The target is a bacterial Hpt domain-containing protein: MENPIASSIQHVNRARLDEIGMGDPAFTAEIIEIMLEDGATRVKNIRAACNSGFFEEAGKLAHSLKGAALNVGASELANLCAVIDETVRKRGLPCPDELVGSIEKEFTIVADELNKIKCELSA

The starting design is a minibinder of 76 residues: MLSESEKRIVEVLHGIWKEFKRLAEDGTLTKESVLRFYEEFKKEVEEYEGRENPNAIALFLYFFKQWERIVRKANQ

Backbone model:
Amino acid sequence: MENPIASSIQHVNRARLDEIGMGDPAFTAEIIEIMLEDGATRVKNIRAACNSGFFEEAGKLAHSLKGAALNVGASELANLCAVIDETVRKRGLPCPDELVGSIEKEFTIVADELNKIKCELSA
Amino acid sequence: MLSESEKRIVEVLHGIWKEFKRLAEDGTLTKESVLRFYEEFKKEVEEYEGRENPNAIALFLYFFKQWERIVRKANQ
């Protein structure tokens, strides 16, 4: 049985996504496609950089992913990215493994929601 | 809700995207066209904010990579 409260929580702000899409479904769908491909690549690269001890690189990737997340209204993902960037670049500390895991989980949820929206725009 | 600078940047990107699609449909899209779009976008962002905006640049670079692939395939 589905949890109605959990199913009502949206990790992608649809109103912001629609606003960035300029009222153009084709443009909105392309923005989504960009986030899905670019975001997946950056999350993978953040994990690899953190595993290899390249923390400054992980921070730069997180800074870039934060921007992409904001463009599609994914505020929680953006907040997690900001924390990594702040931790490694402003404080000079190692990239926390638990935080990278949180980014991976959050991106999966965001990607799932974005895919559903993209399908709606293509119908 | 988008800030004023976010709206301007997205408006510029949307305009460039529309011209890109038109040239692609017409079969007149070239690598030079895509490079011109990049320079136009960069100039607009710098003029409006006085510096580059990383979020908008990331979006444009991804569009540029997709468009470059299309042009490369068409030339093969």

The site is mostly helical. The target offers a hydrophobic surface made of Ile20, Met22, Phe27, Ile31 and Ile34, with the acidic Glu19, Asp24, Glu30 and Glu37 nearby, and a further helical stretch from His63 to Asn71. The binder's opening loop and first helix lie along the target's Arg16 to Phe27, while its third helix meets Phe27 to Glu37 and reaches Gly67. All structures and outcomes here come from computation, and none from experiment. Each variant is compared with its parent, the best design up to that point.

The first variant, His14Asn in the binder's first helix, is predicted to be very harmful. In the parent, His14 rests against the target's Met22, Asp24 and Phe27 and forms a hydrogen bond with Asp24. With asparagine, the binder cannot be placed reliably on the target. Asparagine can also form hydrogen bonds, but it is shorter and has no ring, so it probably cannot serve the acid and the hydrophobic neighbors at once.

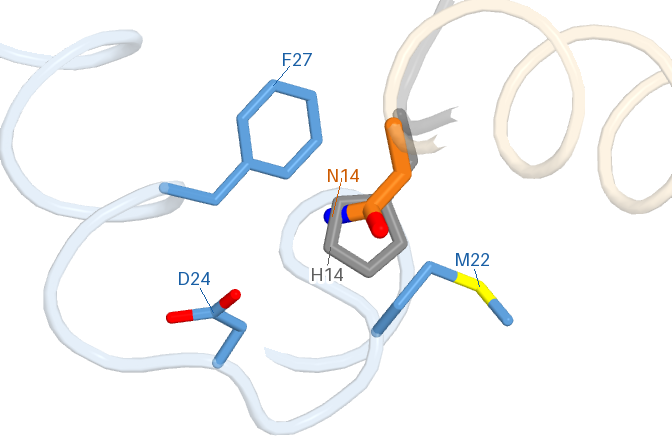
His14Asn is shown with the old side chain in gray, the new one in orange, and the target's Met22, Asp24 and Phe27 in blue. The close-ups each come from a single predicted structure, whose polar contacts are dashed; a bond that most other predictions lack is treated as absent in the text.

Trp17Phe, one turn along the same helix, comes out behind in the prediction. Tryptophan covers the target's Asp24, Ala26 and Phe27, whereas phenylalanine keeps the latter two and trades Asp24 for Glu30. Elsewhere, binder Tyr62 gains a hydrogen bond to target Arg42, while binder Asn55 and Leu59 lose their packing against Gly67 and Ile34, respectively. The smaller ring seems to be only a partial substitute.

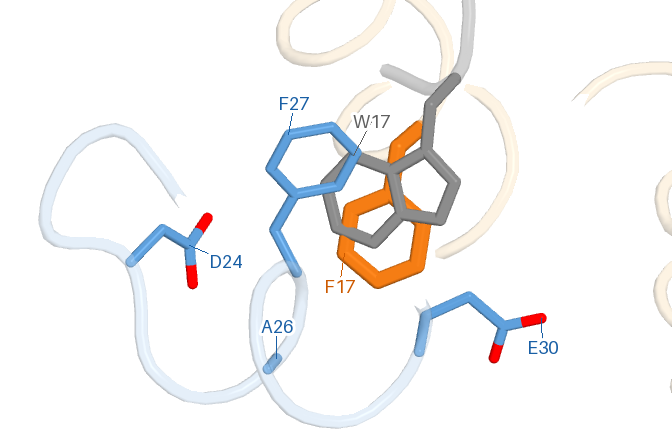
Trp17Phe is shown with the target's Asp24, Ala26, Phe27 and Glu30.

In the opening loop, Leu2Asp is strongly disfavored by the calculation. Leucine lies against the target's Glu19 and Ile20, with a backbone hydrogen bond to Glu19. The variant has no dependable bound arrangement to inspect. A likely cause is that aspartate removes hydrophobic surface and brings a negative charge close to Glu19.

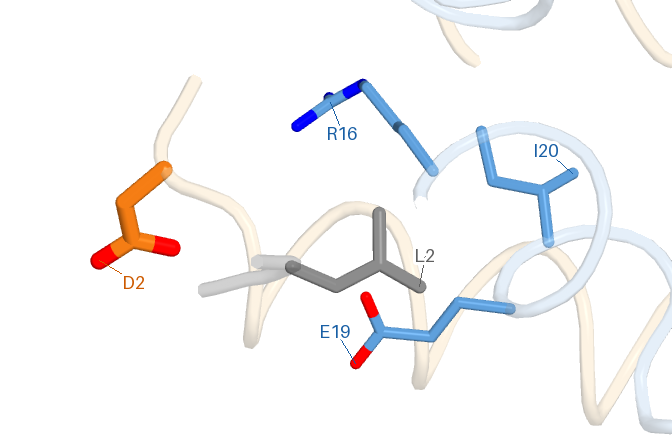
Leu2Asp is laid onto the parent's pose, beside the target's Arg16, Glu19 and Ile20.

Predicted binding is also greatly reduced by His14Ile. In place of histidine's contacts with the target's Met22, Asp24 and Phe27, there is again no well-defined complex. Isoleucine might suit the two hydrophobic neighbors, but its branched side chain is not flat and offers Asp24 no hydrogen bond. Hydrophobicity alone appears insufficient here.

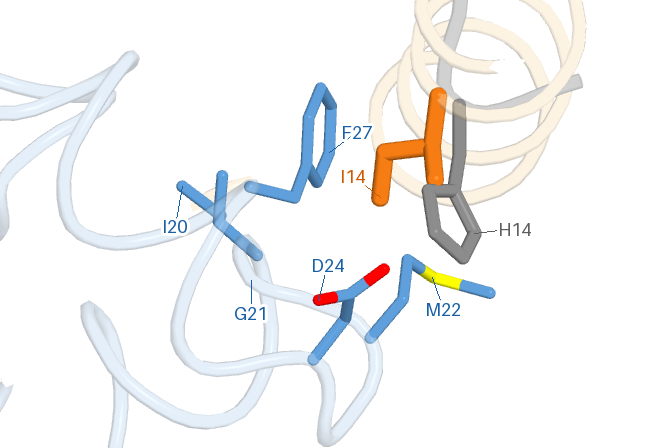
His14Ile is superimposed on the parent's pose, with the target's Ile20, Gly21, Met22, Asp24 and Phe27.

Met1Ile, at the binder's very tip, is predicted to be harmless, with no clear benefit either. Both side chains only graze the target's Arg16 and Glu19, which may explain the indifference. Binder Phe63 picks up a contact with target Ile31, but the starting design remains the parent.

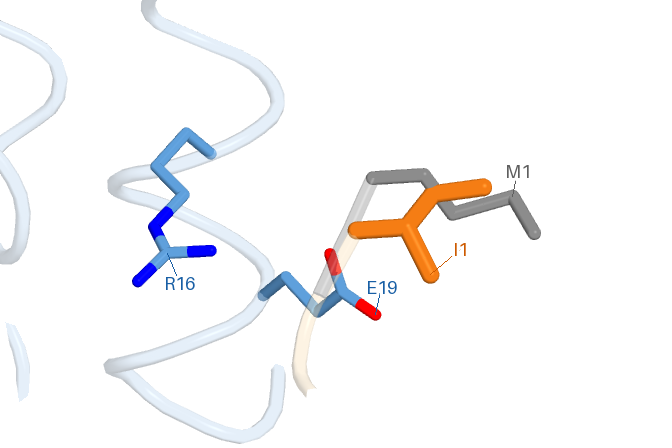
Met1Ile is shown near the target's Arg16 and Glu19.

Trp17Leu comes out far behind in the prediction. Where tryptophan spreads over the target's Asp24, Ala26 and Phe27, leucine leaves the binder's placement uncertain. Phenylalanine costs less at this position, suggesting that a broad, flat surface supplies something an aliphatic side chain does not.

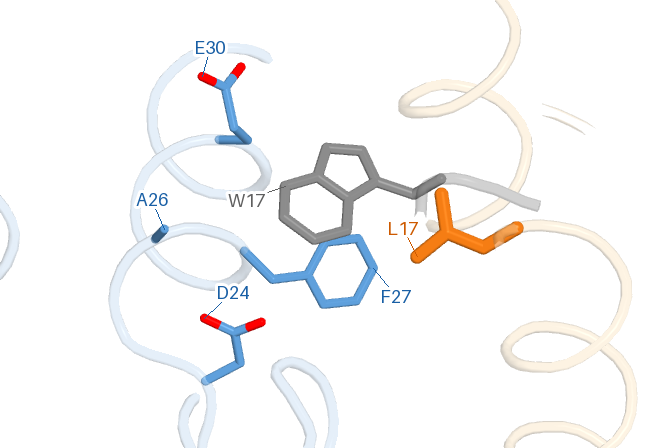
Trp17Leu appears with the target's Asp24, Ala26, Phe27 and Glu30.

With Pro54Glu, in the third helix, predicted binding is greatly improved. Proline has no consistent contact with the target, and glutamate only brushes target His63, but contacts shift farther along the helix. Binder Leu59 moves from target Ile34 to Ile20, and binder Tyr62 gains packing against Ala68 and a hydrogen bond to the backbone of Ser64.

Proline restricts the backbone and lacks an amide hydrogen, so replacing it may let the helix settle differently on the target. Glutamate is also a reasonable polar partner for histidine. This variant cannot separate the effect of losing proline from that of gaining glutamate. It becomes the new parent.

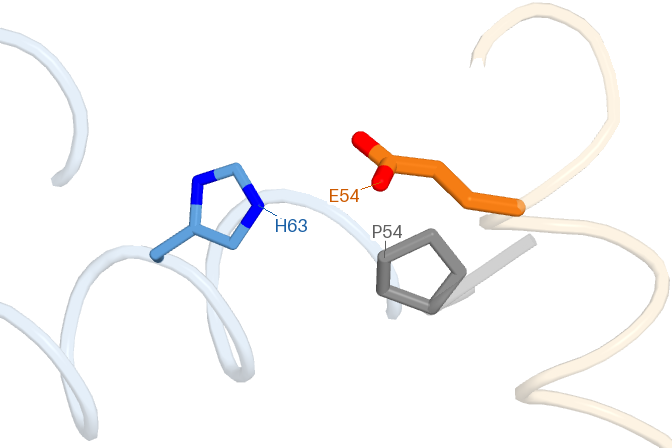
Pro54Glu is shown beside the target's His63.

Two residues along, Ala56Pro is predicted to be very harmful. Alanine makes only glancing contact with target Asn71, and proline makes no lasting contact at all. So small a loss hardly explains the outcome. More plausibly, proline disturbs the third helix and the positioning of the residues it carries.

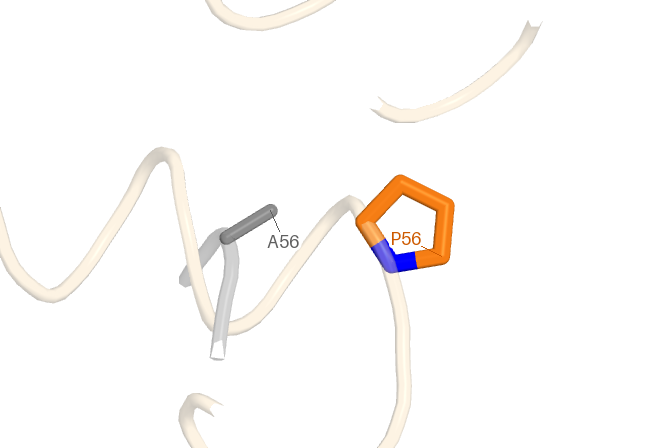
Ala56Pro is shown with the parent laid onto the new pose and no target residue close enough to draw.

The calculation strongly disfavors Trp17His. In this parent, tryptophan touches the target's Asp24, Ala26, Phe27 and Glu30, and forms a hydrogen bond with Glu30. Histidine keeps only the packing against Phe27 and Glu30. The third helix is affected too, as binder Leu59 leaves target Ile20 and Tyr62 loses its bond to the target's Ser64 backbone. Histidine's ring is probably too small to span the patch.

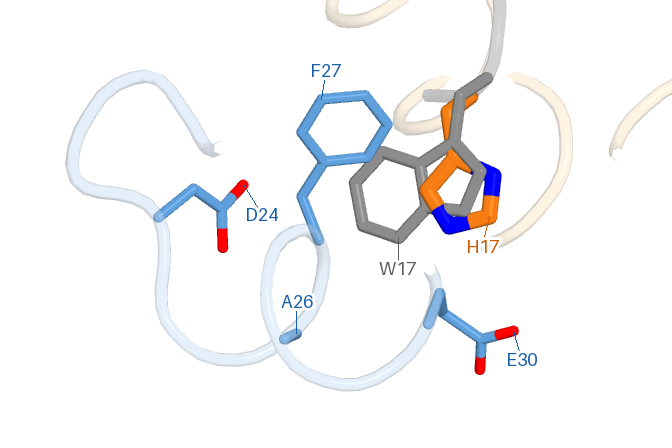
Trp17His is drawn among the target's Asp24, Ala26, Phe27 and Glu30.

Phe63Val, in the third helix, reduces predicted binding. Phenylalanine reaches the target's Phe27, Glu30, Ile31 and Ile34, while valine reaches only Glu30 and Ile34. Binder Leu59 also loses target Ile20 and Ile31, and the hydrogen bond to Glu30 passes from binder Trp17 to Trp67. The large ring seems both to cover hydrophobic surface and to help keep its neighbors seated.

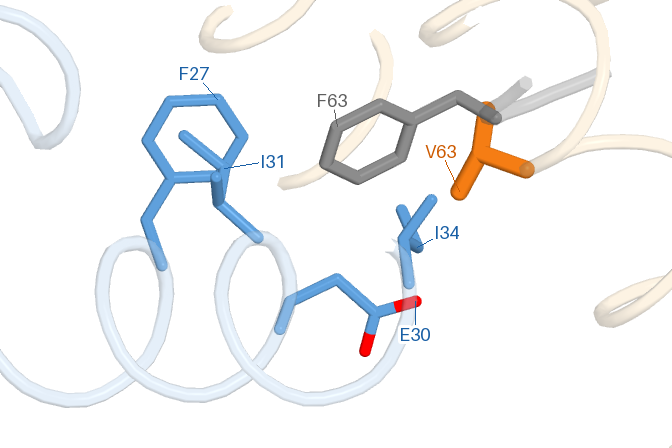
Phe63Val is shown against the target's Phe27, Glu30, Ile31 and Ile34.

Arg69Lys, later in the third helix, comes out ahead in the prediction. Arginine forms a salt bridge with target Glu37, whereas lysine keeps the positive charge but finds no regular partner on the target. Binder Tyr62 also loses its bond to the target's Ser64 backbone and its packing against Ala68. These losses do not explain the gain, although they show that a modelled salt bridge can be dispensable. The parent now carries Pro54Glu+Arg69Lys.

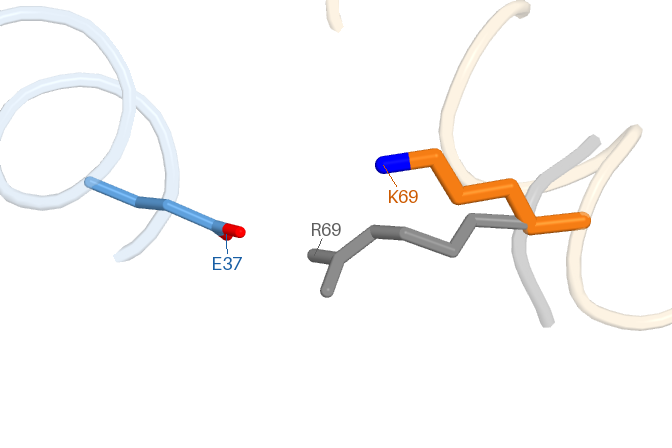
Arg69Lys is shown with the target's Glu37.

Repeated on this parent, Trp17His is again predicted to be very harmful. This time histidine retains the hydrogen bond to target Glu30, along with packing against Phe27 and Glu30, yet it still lacks tryptophan's contacts with Asp24 and Ala26. Since keeping the bond does not rescue it, the size and hydrophobic surface of tryptophan's double ring probably matter more.

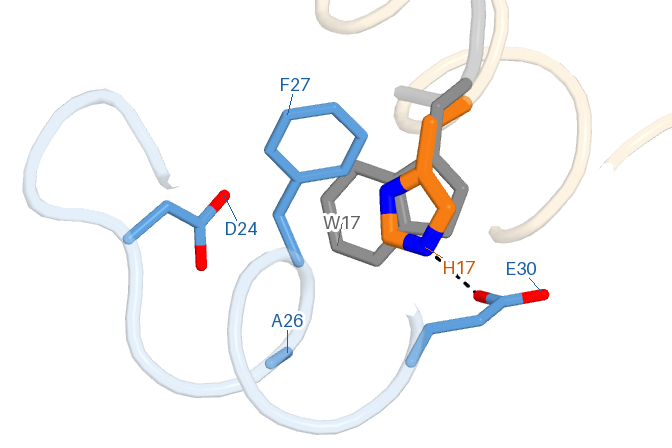
Trp17His, on the parent carrying Lys69, appears with the target's Asp24, Ala26, Phe27 and Glu30.

Tyr38Ala, in the second helix, is disfavored by the calculation. Neither residue keeps up a contact with the target, and the only change at the interface is that binder Tyr62 regains target Ala68, so the contacts offer no explanation. Removing a large side chain may weaken the packing that holds the binder's own helices together.

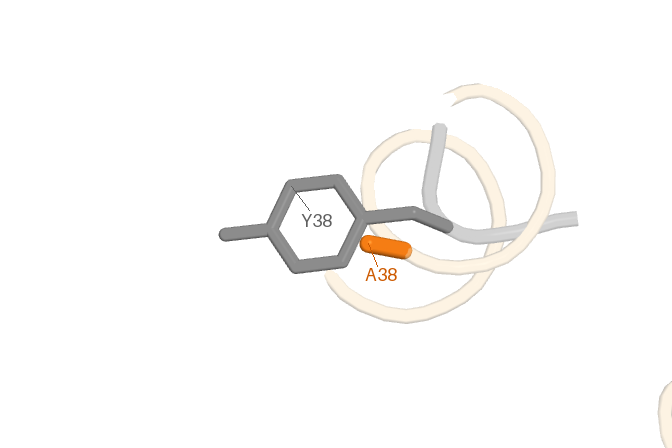
Tyr38Ala is shown with no target residue near enough to draw.

Predicted binding is reduced by Trp17Tyr. Tyrosine stays against the target's Phe27 and Glu30 but gives up Asp24, Ala26 and the hydrogen bond to Glu30. Binder Lys21 loses its salt bridge to Glu30 as well. Although the parents differ, the replacements at position 17 suggest an order: tryptophan first, then phenylalanine and tyrosine, with the smaller histidine and leucine well behind.

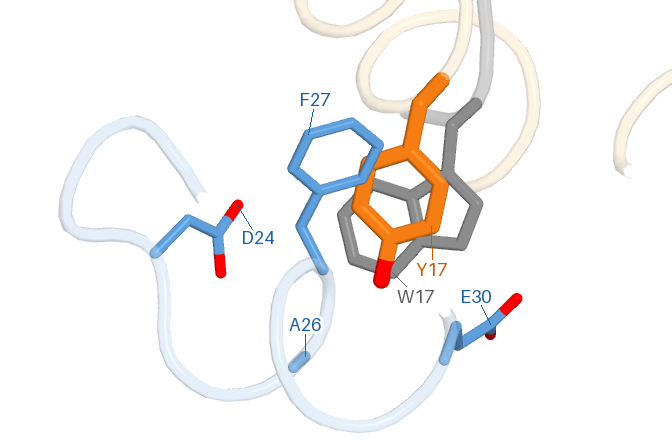
Trp17Tyr is drawn beside the target's Asp24, Ala26, Phe27 and Glu30.

Back in the opening loop, Leu2Tyr falls far behind in the prediction. The parent's leucine nestles against the target's Arg16, Glu19 and Ile20, with its backbone bonded to Glu19. Tyrosine keeps Arg16 and reaches target Leu70, but loses Ile20 and both interactions with Glu19. The bulkier ring apparently does not fit where leucine sits.

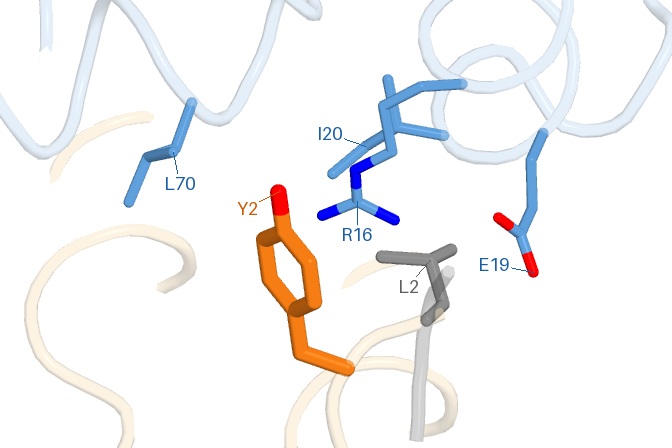
Leu2Tyr is shown with the target's Arg16, Glu19, Ile20 and Leu70.

Leu2Gln is likewise predicted to be very harmful. Glutamine touches only target Glu19, without the backbone hydrogen bond. Binder Glu6 gains a salt bridge to target Arg16, while Trp17 loses its packing against target Glu30 and Lys21 its salt bridge there. Glutamine is neutral, so charge repulsion cannot be the whole story at position 2. Together, aspartate, tyrosine and glutamine point to a need for a medium-sized hydrophobic side chain beside Ile20.

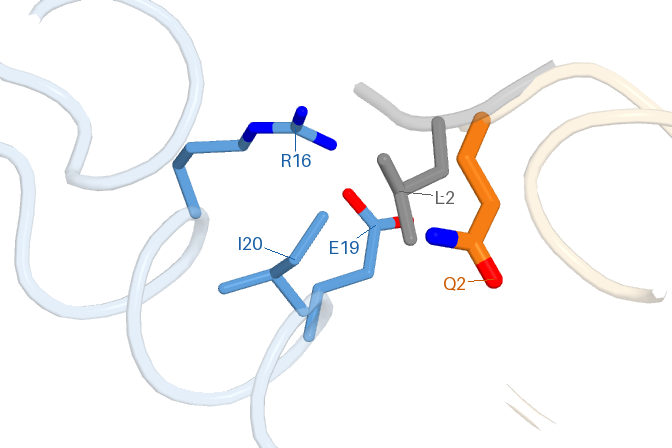
Leu2Gln appears next to the target's Arg16, Glu19 and Ile20.

His14Ile, now made on the Pro54Glu+Arg69Lys parent, is once more strongly disfavored by the calculation. The parent's histidine still lies against the target's Met22, Asp24 and Phe27 and bonds to Asp24, and with isoleucine no trustworthy complex emerges. The changes in the third helix evidently do not make this histidine expendable.

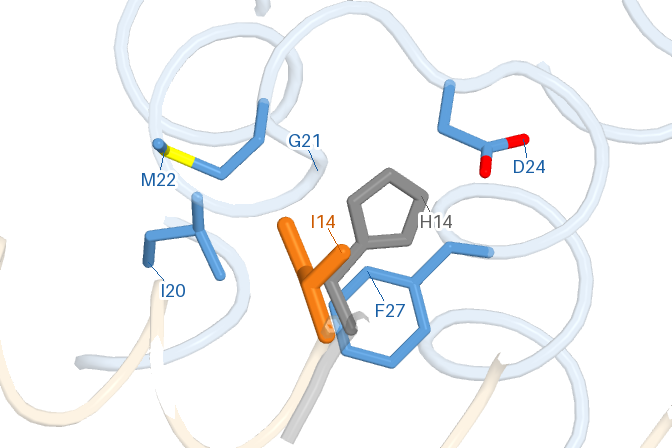
His14Ile is shown with the target's Ile20, Gly21, Met22, Asp24 and Phe27.

The best design overall carries Pro54Glu+Arg69Lys, with a confidently modelled interface and predicted binding greatly improved over the start: MLSESEKRIVEVLHGIWKEFKRLAEDGTLTKESVLRFYEEFKKEVEEYEGRENENAIALFLYFFKQWEKIVRKANQ

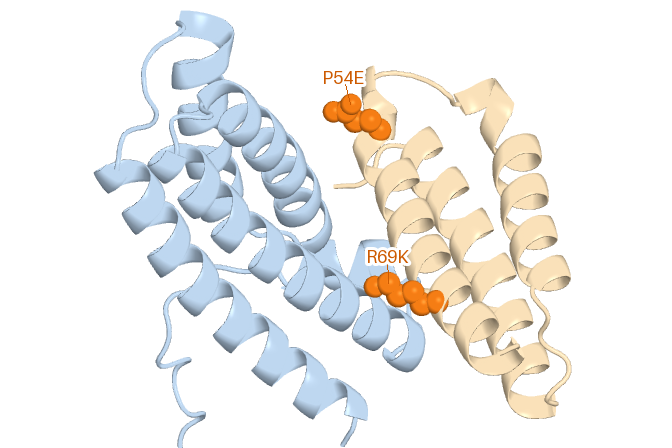
The whole final complex shows the target in pale blue, the binder in pale orange, and the side chains from Pro54Glu+Arg69Lys as orange spheres.

For this target, the predictions favor a binder that covers the hydrophobic surface from Ile20 to Ile34 while offering polar partners to the nearby acids. They favor leucine at binder position 2, against target Ile20, and histidine at 14, where one ring meets Met22 and Phe27 and bonds to Asp24. They favor large aromatic side chains at 17 and 63: tryptophan across the target's Asp24, Ala26, Phe27 and Glu30, and phenylalanine over Phe27, Ile31 and Ile34. Binder Val10, Leu13, Leu59 and Tyr62 add packing, and Lys21 pairs with target Glu30, though no variant tests these directly.

In the third helix, the predictions much prefer glutamate to proline at 54, where the final model shows a hydrogen bond to target His63, and they prefer lysine to arginine at 69 for reasons that remain unclear. Position 1 accepts methionine or isoleucine. They argue against polar or bulky residues at 2, asparagine or isoleucine at 14, smaller side chains at 17 or 63, proline at 54 or 56, and trimming binder Tyr38 to alanine, even though it lies outside the interface.